Fitting a helical minibinder to an adenylate kinase isoenzyme 6 homolog

How can a small protein cover exposed hydrophobic side chains while satisfying the polar groups among them? This site on the adenylate kinase isoenzyme 6 homolog from Dikarya poses that problem. Its mostly helical surface mixes tryptophan, isoleucine and methionine with histidine, amides and carboxylates, which are costly to take out of water without a partner.

Target sequence: MSESFNSKDTFESSTSTLSTTSRLRPNILLCGTPGTGKTTHALRLCRLHSLNHFPVGDIVQKNNCHEGKDEFWDAYIVNERKLLKQLKADIIYGGVVLDWHTCNFFPIDWIDLVVVLRTNHTILWDRLVERKYNLRKIQENNEAEIMQIVLEEAITSFGPERVMVLTSDTLDQVEENIKQISMWIQQWKPHNFPNKE

Starting binder sequence: MSEEERERRLLQALFYLELALSKLDEVAKKHDEEEGEEYDYYLREAREIKERVKAGELLTEEEFRILDRAFKFAREVLSRQ

All structures and binding effects here are computed predictions, with no experimental measurement behind them. Each step alters the incumbent, the best design so far. Residues numbered up to 81 are the binder's, and those numbered above 120 are the target's.

Does the p.Leu19Met + p.Lys23Arg variant bind the target more tightly than the starting design?

Prediction: No, binding is expected to be far weaker. In the starting binder's first helix, Leu19 rests against the target's Glu143 and Ile146, and Lys23 lies against Met147. The variant cannot be placed reliably on the target, so its contacts are unknown. Both changes look conservative, which suggests that shape matters in this patch, though neither can be blamed alone. The starting design stays.

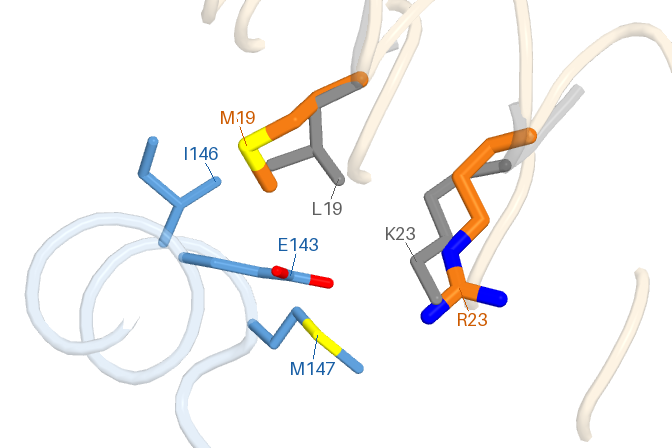
The changes p.Leu19Met + p.Lys23Arg, with old side chains in gray, new ones in orange, and the target's Glu143, Ile146 and Met147 in blue. Each close-up shows one of several predicted models, with close polar atoms joined by dashes; only those that persist from model to model count as bonds in the text.

Should we worry that p.Leu21Glu + p.Asp40Glu might wreck binding?

Prediction: No, the pair should enhance it. Position 21 in the first helix and position 40 in the second make no lasting contact with the target before or after, so contacts do not explain the gain. Glutamate favors a helix more than aspartate does, and the added negative charge might suit the binder's own surface, but these are conjectures. Both changes enter the incumbent.

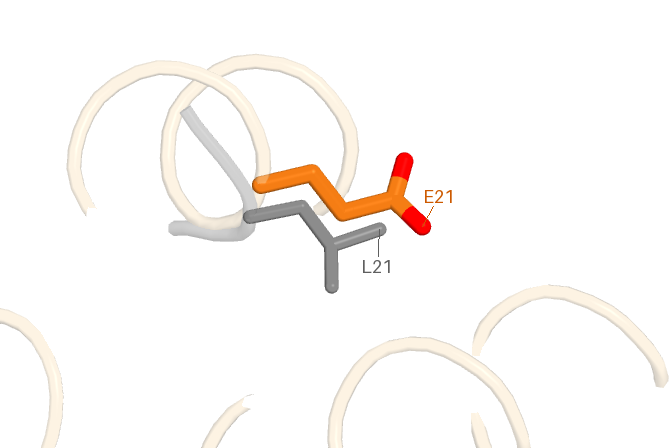
The change p.Leu21Glu, with no target residue near enough to draw.

Does p.Tyr16Pro + p.Arg75Gln hurt or help binding?

Prediction: It hurts modelled binding severely. Tyr16, in the first helix, meets the target's His121 and Ile146 and hydrogen-bonds to the histidine; proline keeps only a contact with His121. Arg75, in the third helix, bonds to the backbone of Ile146 and lies along Met147 and Gln148; glutamine bonds instead to the Met147 backbone and Glu152. The binder's Gln12 also gains a bond to the Thr122 backbone. Proline may distort the helix, and losing arginine may cost as well. The incumbent stands.

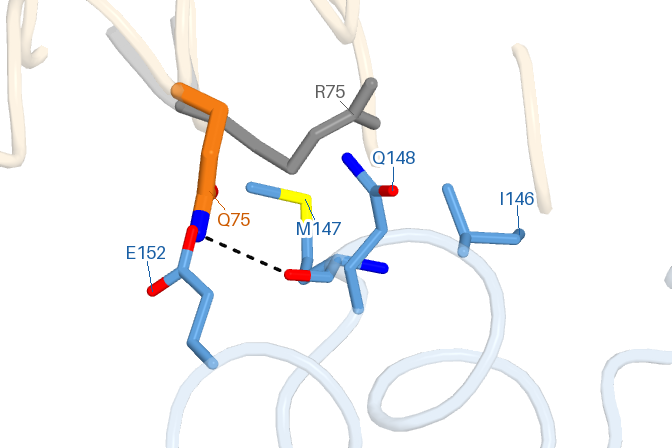
The change p.Arg75Gln beside the target's Ile146, Met147, Gln148 and Glu152.

Does p.Phe64Glu give a tighter binder than the incumbent?

Prediction: Yes, it is computed to bind more tightly. Phe64, in the third helix, sits against the target's His121, whereas glutamate only grazes it, and the binder's Tyr16 loses its hydrogen bond to that histidine. These losses do not account for an improvement. Perhaps a well-solvated carboxylate suits this spot better than a bulky hydrophobic ring. Glu64 is carried forward with Glu21 and Glu40.

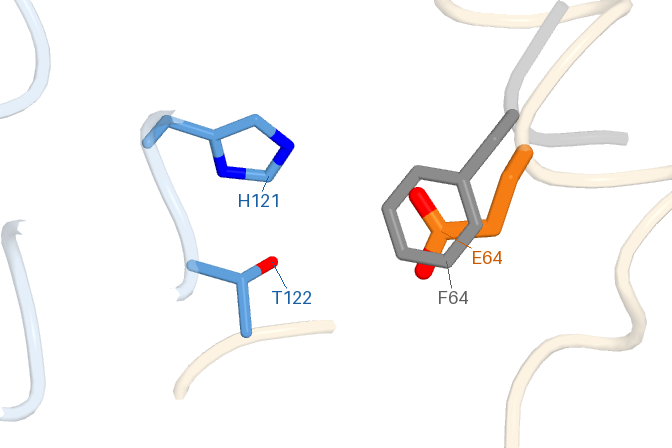
The change p.Phe64Glu near the target's His121 and Thr122.

Is there reason to fear that p.Arg9Lys + p.Leu78Ala will spoil binding?

Prediction: Yes, binding is predicted to worsen greatly. Arg9, in the first helix, forms a salt bridge with the target's Asp126, while lysine finds no stable partner despite having the same charge. In the third helix, alanine gives up Leu78's faint contact with Met147. The binder's Gln12 also stops resting against Thr122. Arginine's longer reach and forked tip plausibly matter most, but the pair does not isolate them. Neither change is kept.

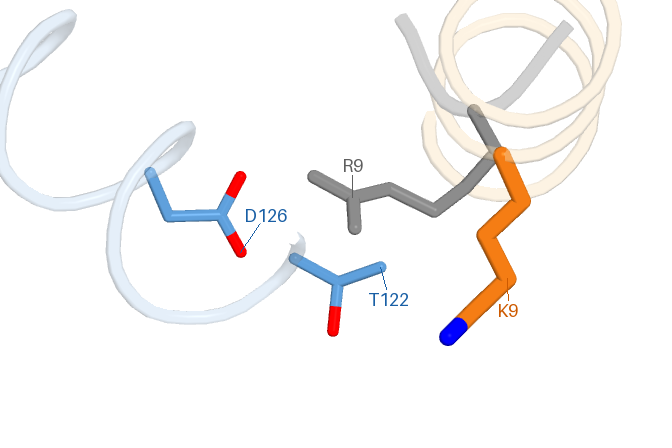
The change p.Arg9Lys with the target's Thr122 and Asp126.

Is binding helped or hurt by p.Gln12Tyr?

Prediction: Hurt, as modelled. In the incumbent's first helix, Gln12 hydrogen-bonds to the target's Thr122 and nestles against it and Trp125. Tyrosine keeps those neighbors and adds His121, moving the hydrogen bond there. Elsewhere, the binder's Phe15 reaches Ile146 and Tyr16 regains its bond to His121. More contact need not mean a better fit: the slimmer amide and its bond to threonine may suit this space better. Gln12 stays.

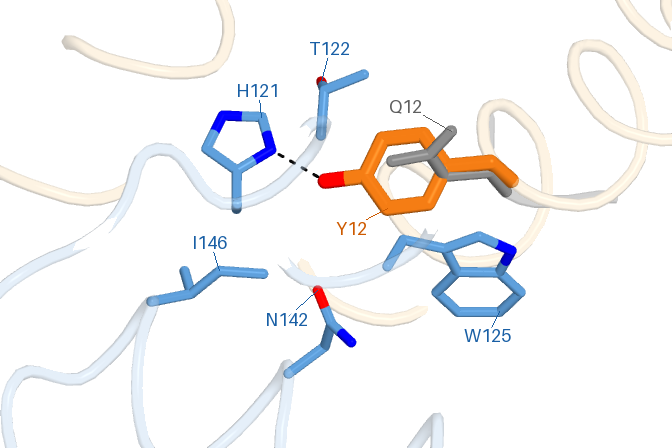
The change p.Gln12Tyr among the target's His121, Thr122, Trp125, Asn142 and Ile146.

Does p.Gln12Tyr + p.Arg75Lys tighten binding relative to the incumbent?

Prediction: No, computed binding is much weaker. Tyr12 again lies against the target's His121, Thr122 and Trp125, now with no hydrogen bond to replace glutamine's. Lys75 retains Met147, bonds to Gln148 and forms a salt bridge with Glu152, but loses arginine's bond to the Ile146 backbone. The drop exceeds that from p.Gln12Tyr alone, suggesting that lysine's new partners are poor compensation, at least alongside Tyr12. The pair is set aside.

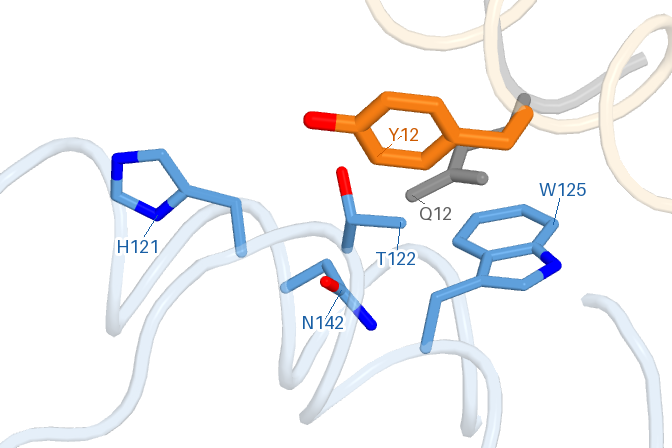
The change p.Gln12Tyr in the paired variant, with the target's His121, Thr122, Trp125 and Asn142.

Should we worry about losing binding with p.Tyr16Arg?

Prediction: No, it seems to leave modelled binding alone. The incumbent's Tyr16 touches the target's His121 and Ile146. Arginine lets go of Ile146 but stays against His121 and hydrogen-bonds to it, possibly an even trade of nonpolar contact for polar. With no clear gain, the incumbent keeps tyrosine.

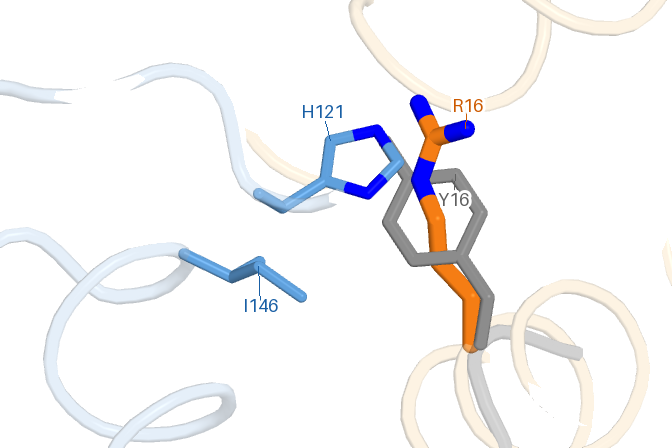
The change p.Tyr16Arg beside the target's His121 and Ile146.

Does p.Asp32Pro help binding or hurt it?

Prediction: Neither, in the computed comparison. Position 32 lies in a binder loop, where neither residue engages the target consistently. Loops can often accommodate proline's restricted backbone, which may be why the change is tolerated. Asp32 remains.

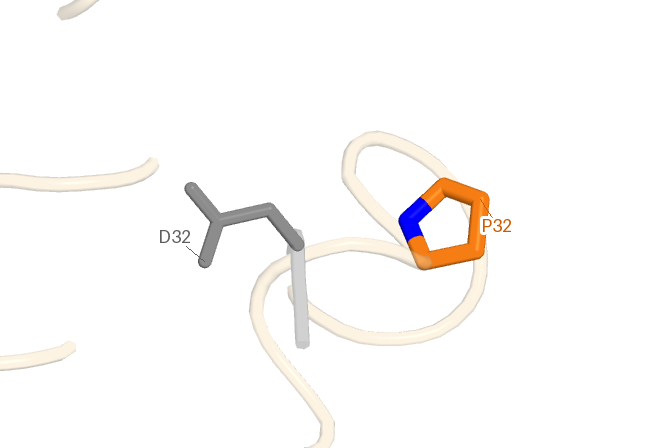
The change p.Asp32Pro, with the old binder overlaid on the new pose and no target residue close enough to show.

Does the p.Phe15Tyr + p.Phe71Tyr variant hold the target more tightly than the incumbent?

Prediction: No, its expected hold is far weaker. Phe15, in the first helix, fits among the target's Trp125, Gln139, Asn142 and Glu143. Tyrosine keeps Trp125 and Gln139, bonding to the latter's backbone, but leaves the others. In the third helix, Phe71 covers Ile146 and Met147, while Tyr71 covers only Ile146. The binder's Leu11 and Gln12 lose packing against Trp125 and Thr122, respectively, although Tyr16 gains a bond to His121 and Lys23 settles against Glu143. A hydroxyl needs room and a partner, so either new one may shift the fit. Both phenylalanines stay.

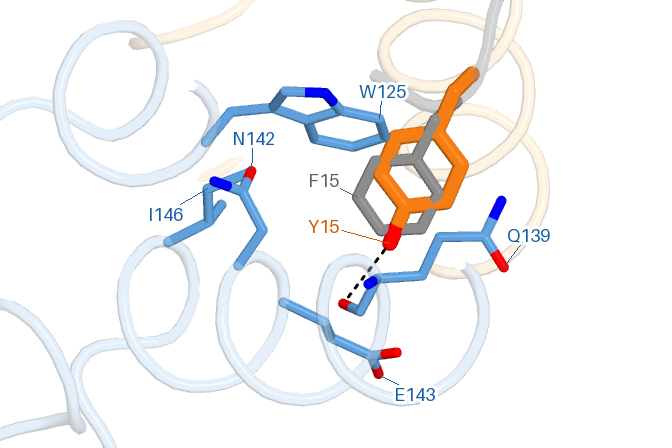
The change p.Phe15Tyr among the target's Trp125, Gln139, Asn142, Glu143 and Ile146.

Is p.Gln12Leu + p.Phe15Asn a threat to binding?

Prediction: Yes, binding is predicted to fall sharply. Leu12 still touches the target's Thr122 and Trp125 but cannot make glutamine's hydrogen bond. Asn15 touches Trp125 and bonds to Gln139, yet no longer spans Asn142 and Glu143. The salt bridge from the binder's Arg9 to Asp126 disappears too. The missing amide at 12, the missing ring at 15, or both could be responsible. The incumbent is unchanged.

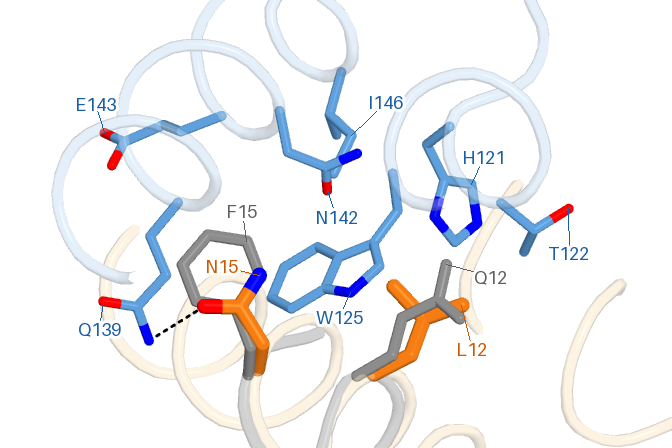
The changes p.Gln12Leu + p.Phe15Asn, with target residues including Thr122, Trp125, Gln139, Asn142 and Glu143.

Would p.Arg8Gln hurt or help the binder?

Prediction: Neither; modelled binding is about the same. Arg8, in the first helix, leans on the target's Trp125 and forms a salt bridge with Asp126. Glutamine hydrogen-bonds to Trp125 instead, and the binder's Gln12 gains a bond to His121. These may offset the loss, particularly with Arg9 still available to Asp126. The change is not adopted.

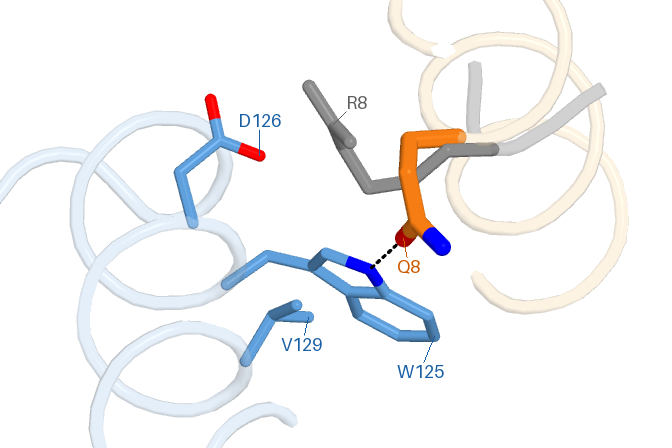
The change p.Arg8Gln near the target's Trp125, Asp126 and Val129.

Is binding tighter with p.Leu10Lys than with the incumbent?

Prediction: No, predicted binding is essentially unchanged. Although it belongs to the first helix, position 10 has no persistent target contact as leucine or lysine. Successive helical residues point in different directions, so the new charge probably stays clear of the interface. Leu10 is retained.

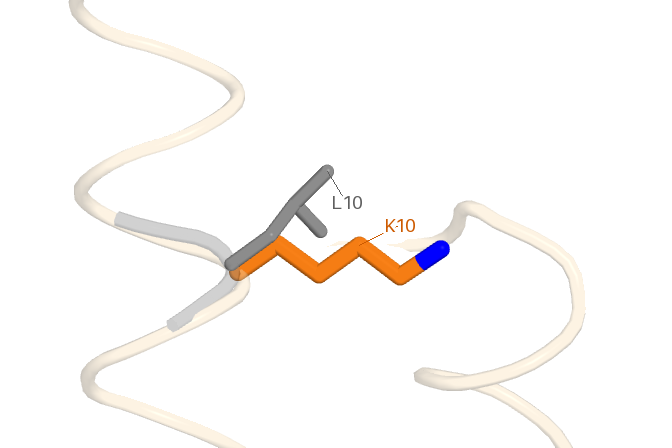
The change p.Leu10Lys, with no target residue within drawing distance.

Should we be concerned that p.Arg75His might damage binding?

Prediction: Yes, a large loss is expected. Histidine sits against the target's Gln148 and Glu152, giving up arginine's contact with Met147 and its hydrogen bond to the Ile146 backbone. This single change shows that position 75 matters in its own right. Glutamine and lysine also missed that bond, so a reasonable inference is that it requires arginine's length and donor geometry. Arg75 stays.

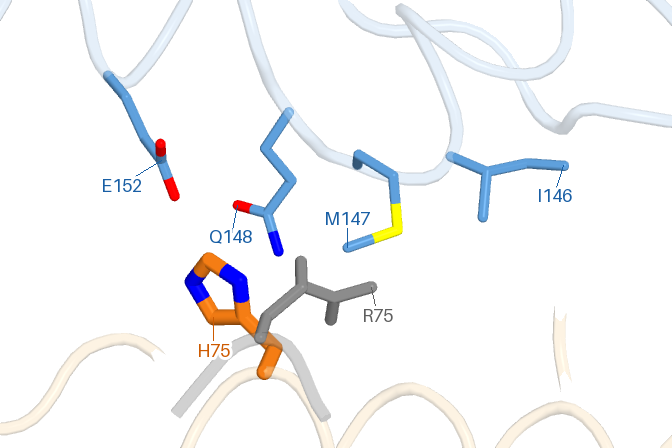
The change p.Arg75His beside the target's Ile146, Met147, Gln148 and Glu152.

Does p.Leu11Tyr + p.Lys23Val help or hurt binding?

Prediction: It hurts computed binding. Both positions lie in the first helix. Tyr11 preserves leucine's contact with the target's Trp125, reaches Leu135 and hydrogen-bonds to Gln139, while the binder's Glu64 gains a bond to His121. Val23 still touches Met147 but cannot form the salt bridge that the incumbent's Lys23 makes with Glu143. That loss may outweigh the additions, though tyrosine could carry its own cost. Neither change is carried forward.

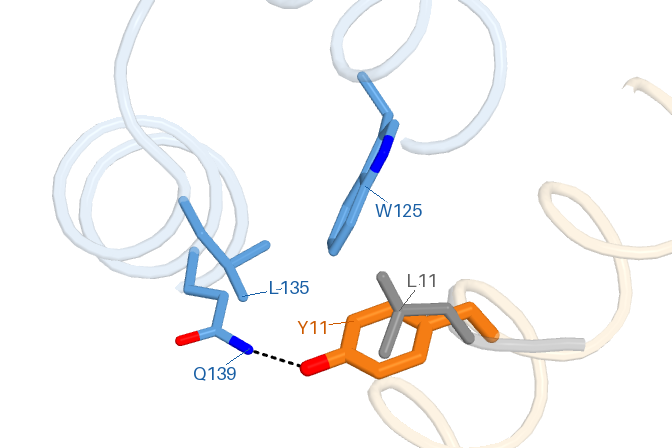
The change p.Leu11Tyr with the target's Trp125, Leu135 and Gln139.

The best design overall carries p.Leu21Glu + p.Asp40Glu + p.Phe64Glu. It is predicted to bind far better than the start, with a confidently modelled interface.

Final binder sequence: MSEEERERRLLQALFYLELAESKLDEVAKKHDEEEGEEYEYYLREAREIKERVKAGELLTEEEERILDRAFKFAREVLSRQ

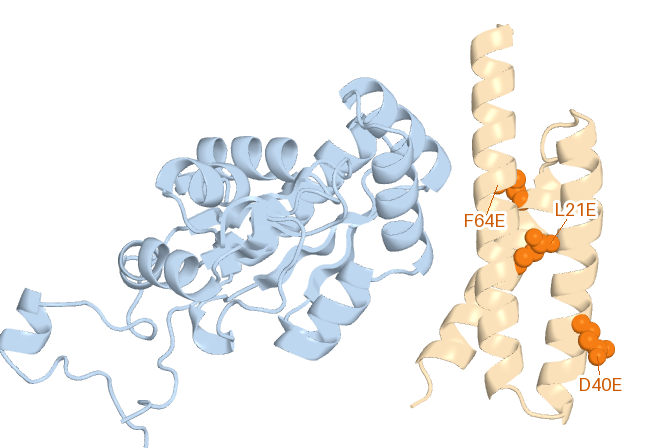
The whole final complex, with the target in pale blue, the binder in pale orange, and the side chains that differ from the start as orange spheres.

The predictions favor a hydrophobic center supplied by the binder's first and third helices: Leu11 and Phe15 against the target's Trp125, Leu19 against Glu143 and Ile146, and Phe71 over Ile146 and Met147. Around it they favor polar side chains of particular reach. Single changes support Arg75, bonded to the Ile146 backbone, and Gln12, bonded to Thr122. The evidence for the hydrophobic residues, and for the salt bridges from Arg9 to Asp126 and Lys23 to Glu143, comes from paired changes and is less certain.

The predictions also prefer glutamate to phenylalanine at binder position 64, and favor glutamates at 21 and 40 together. They tolerate glutamine at 8, lysine at 10, arginine at 16 and proline in the loop at 32. They argue against shortening Arg75 or putting tyrosine at 12 and, more tentatively, against proline within the first helix, polar replacements for the central phenylalanines, and swaps at 9, 19 or 23 that preserve charge or hydrophobicity while altering shape.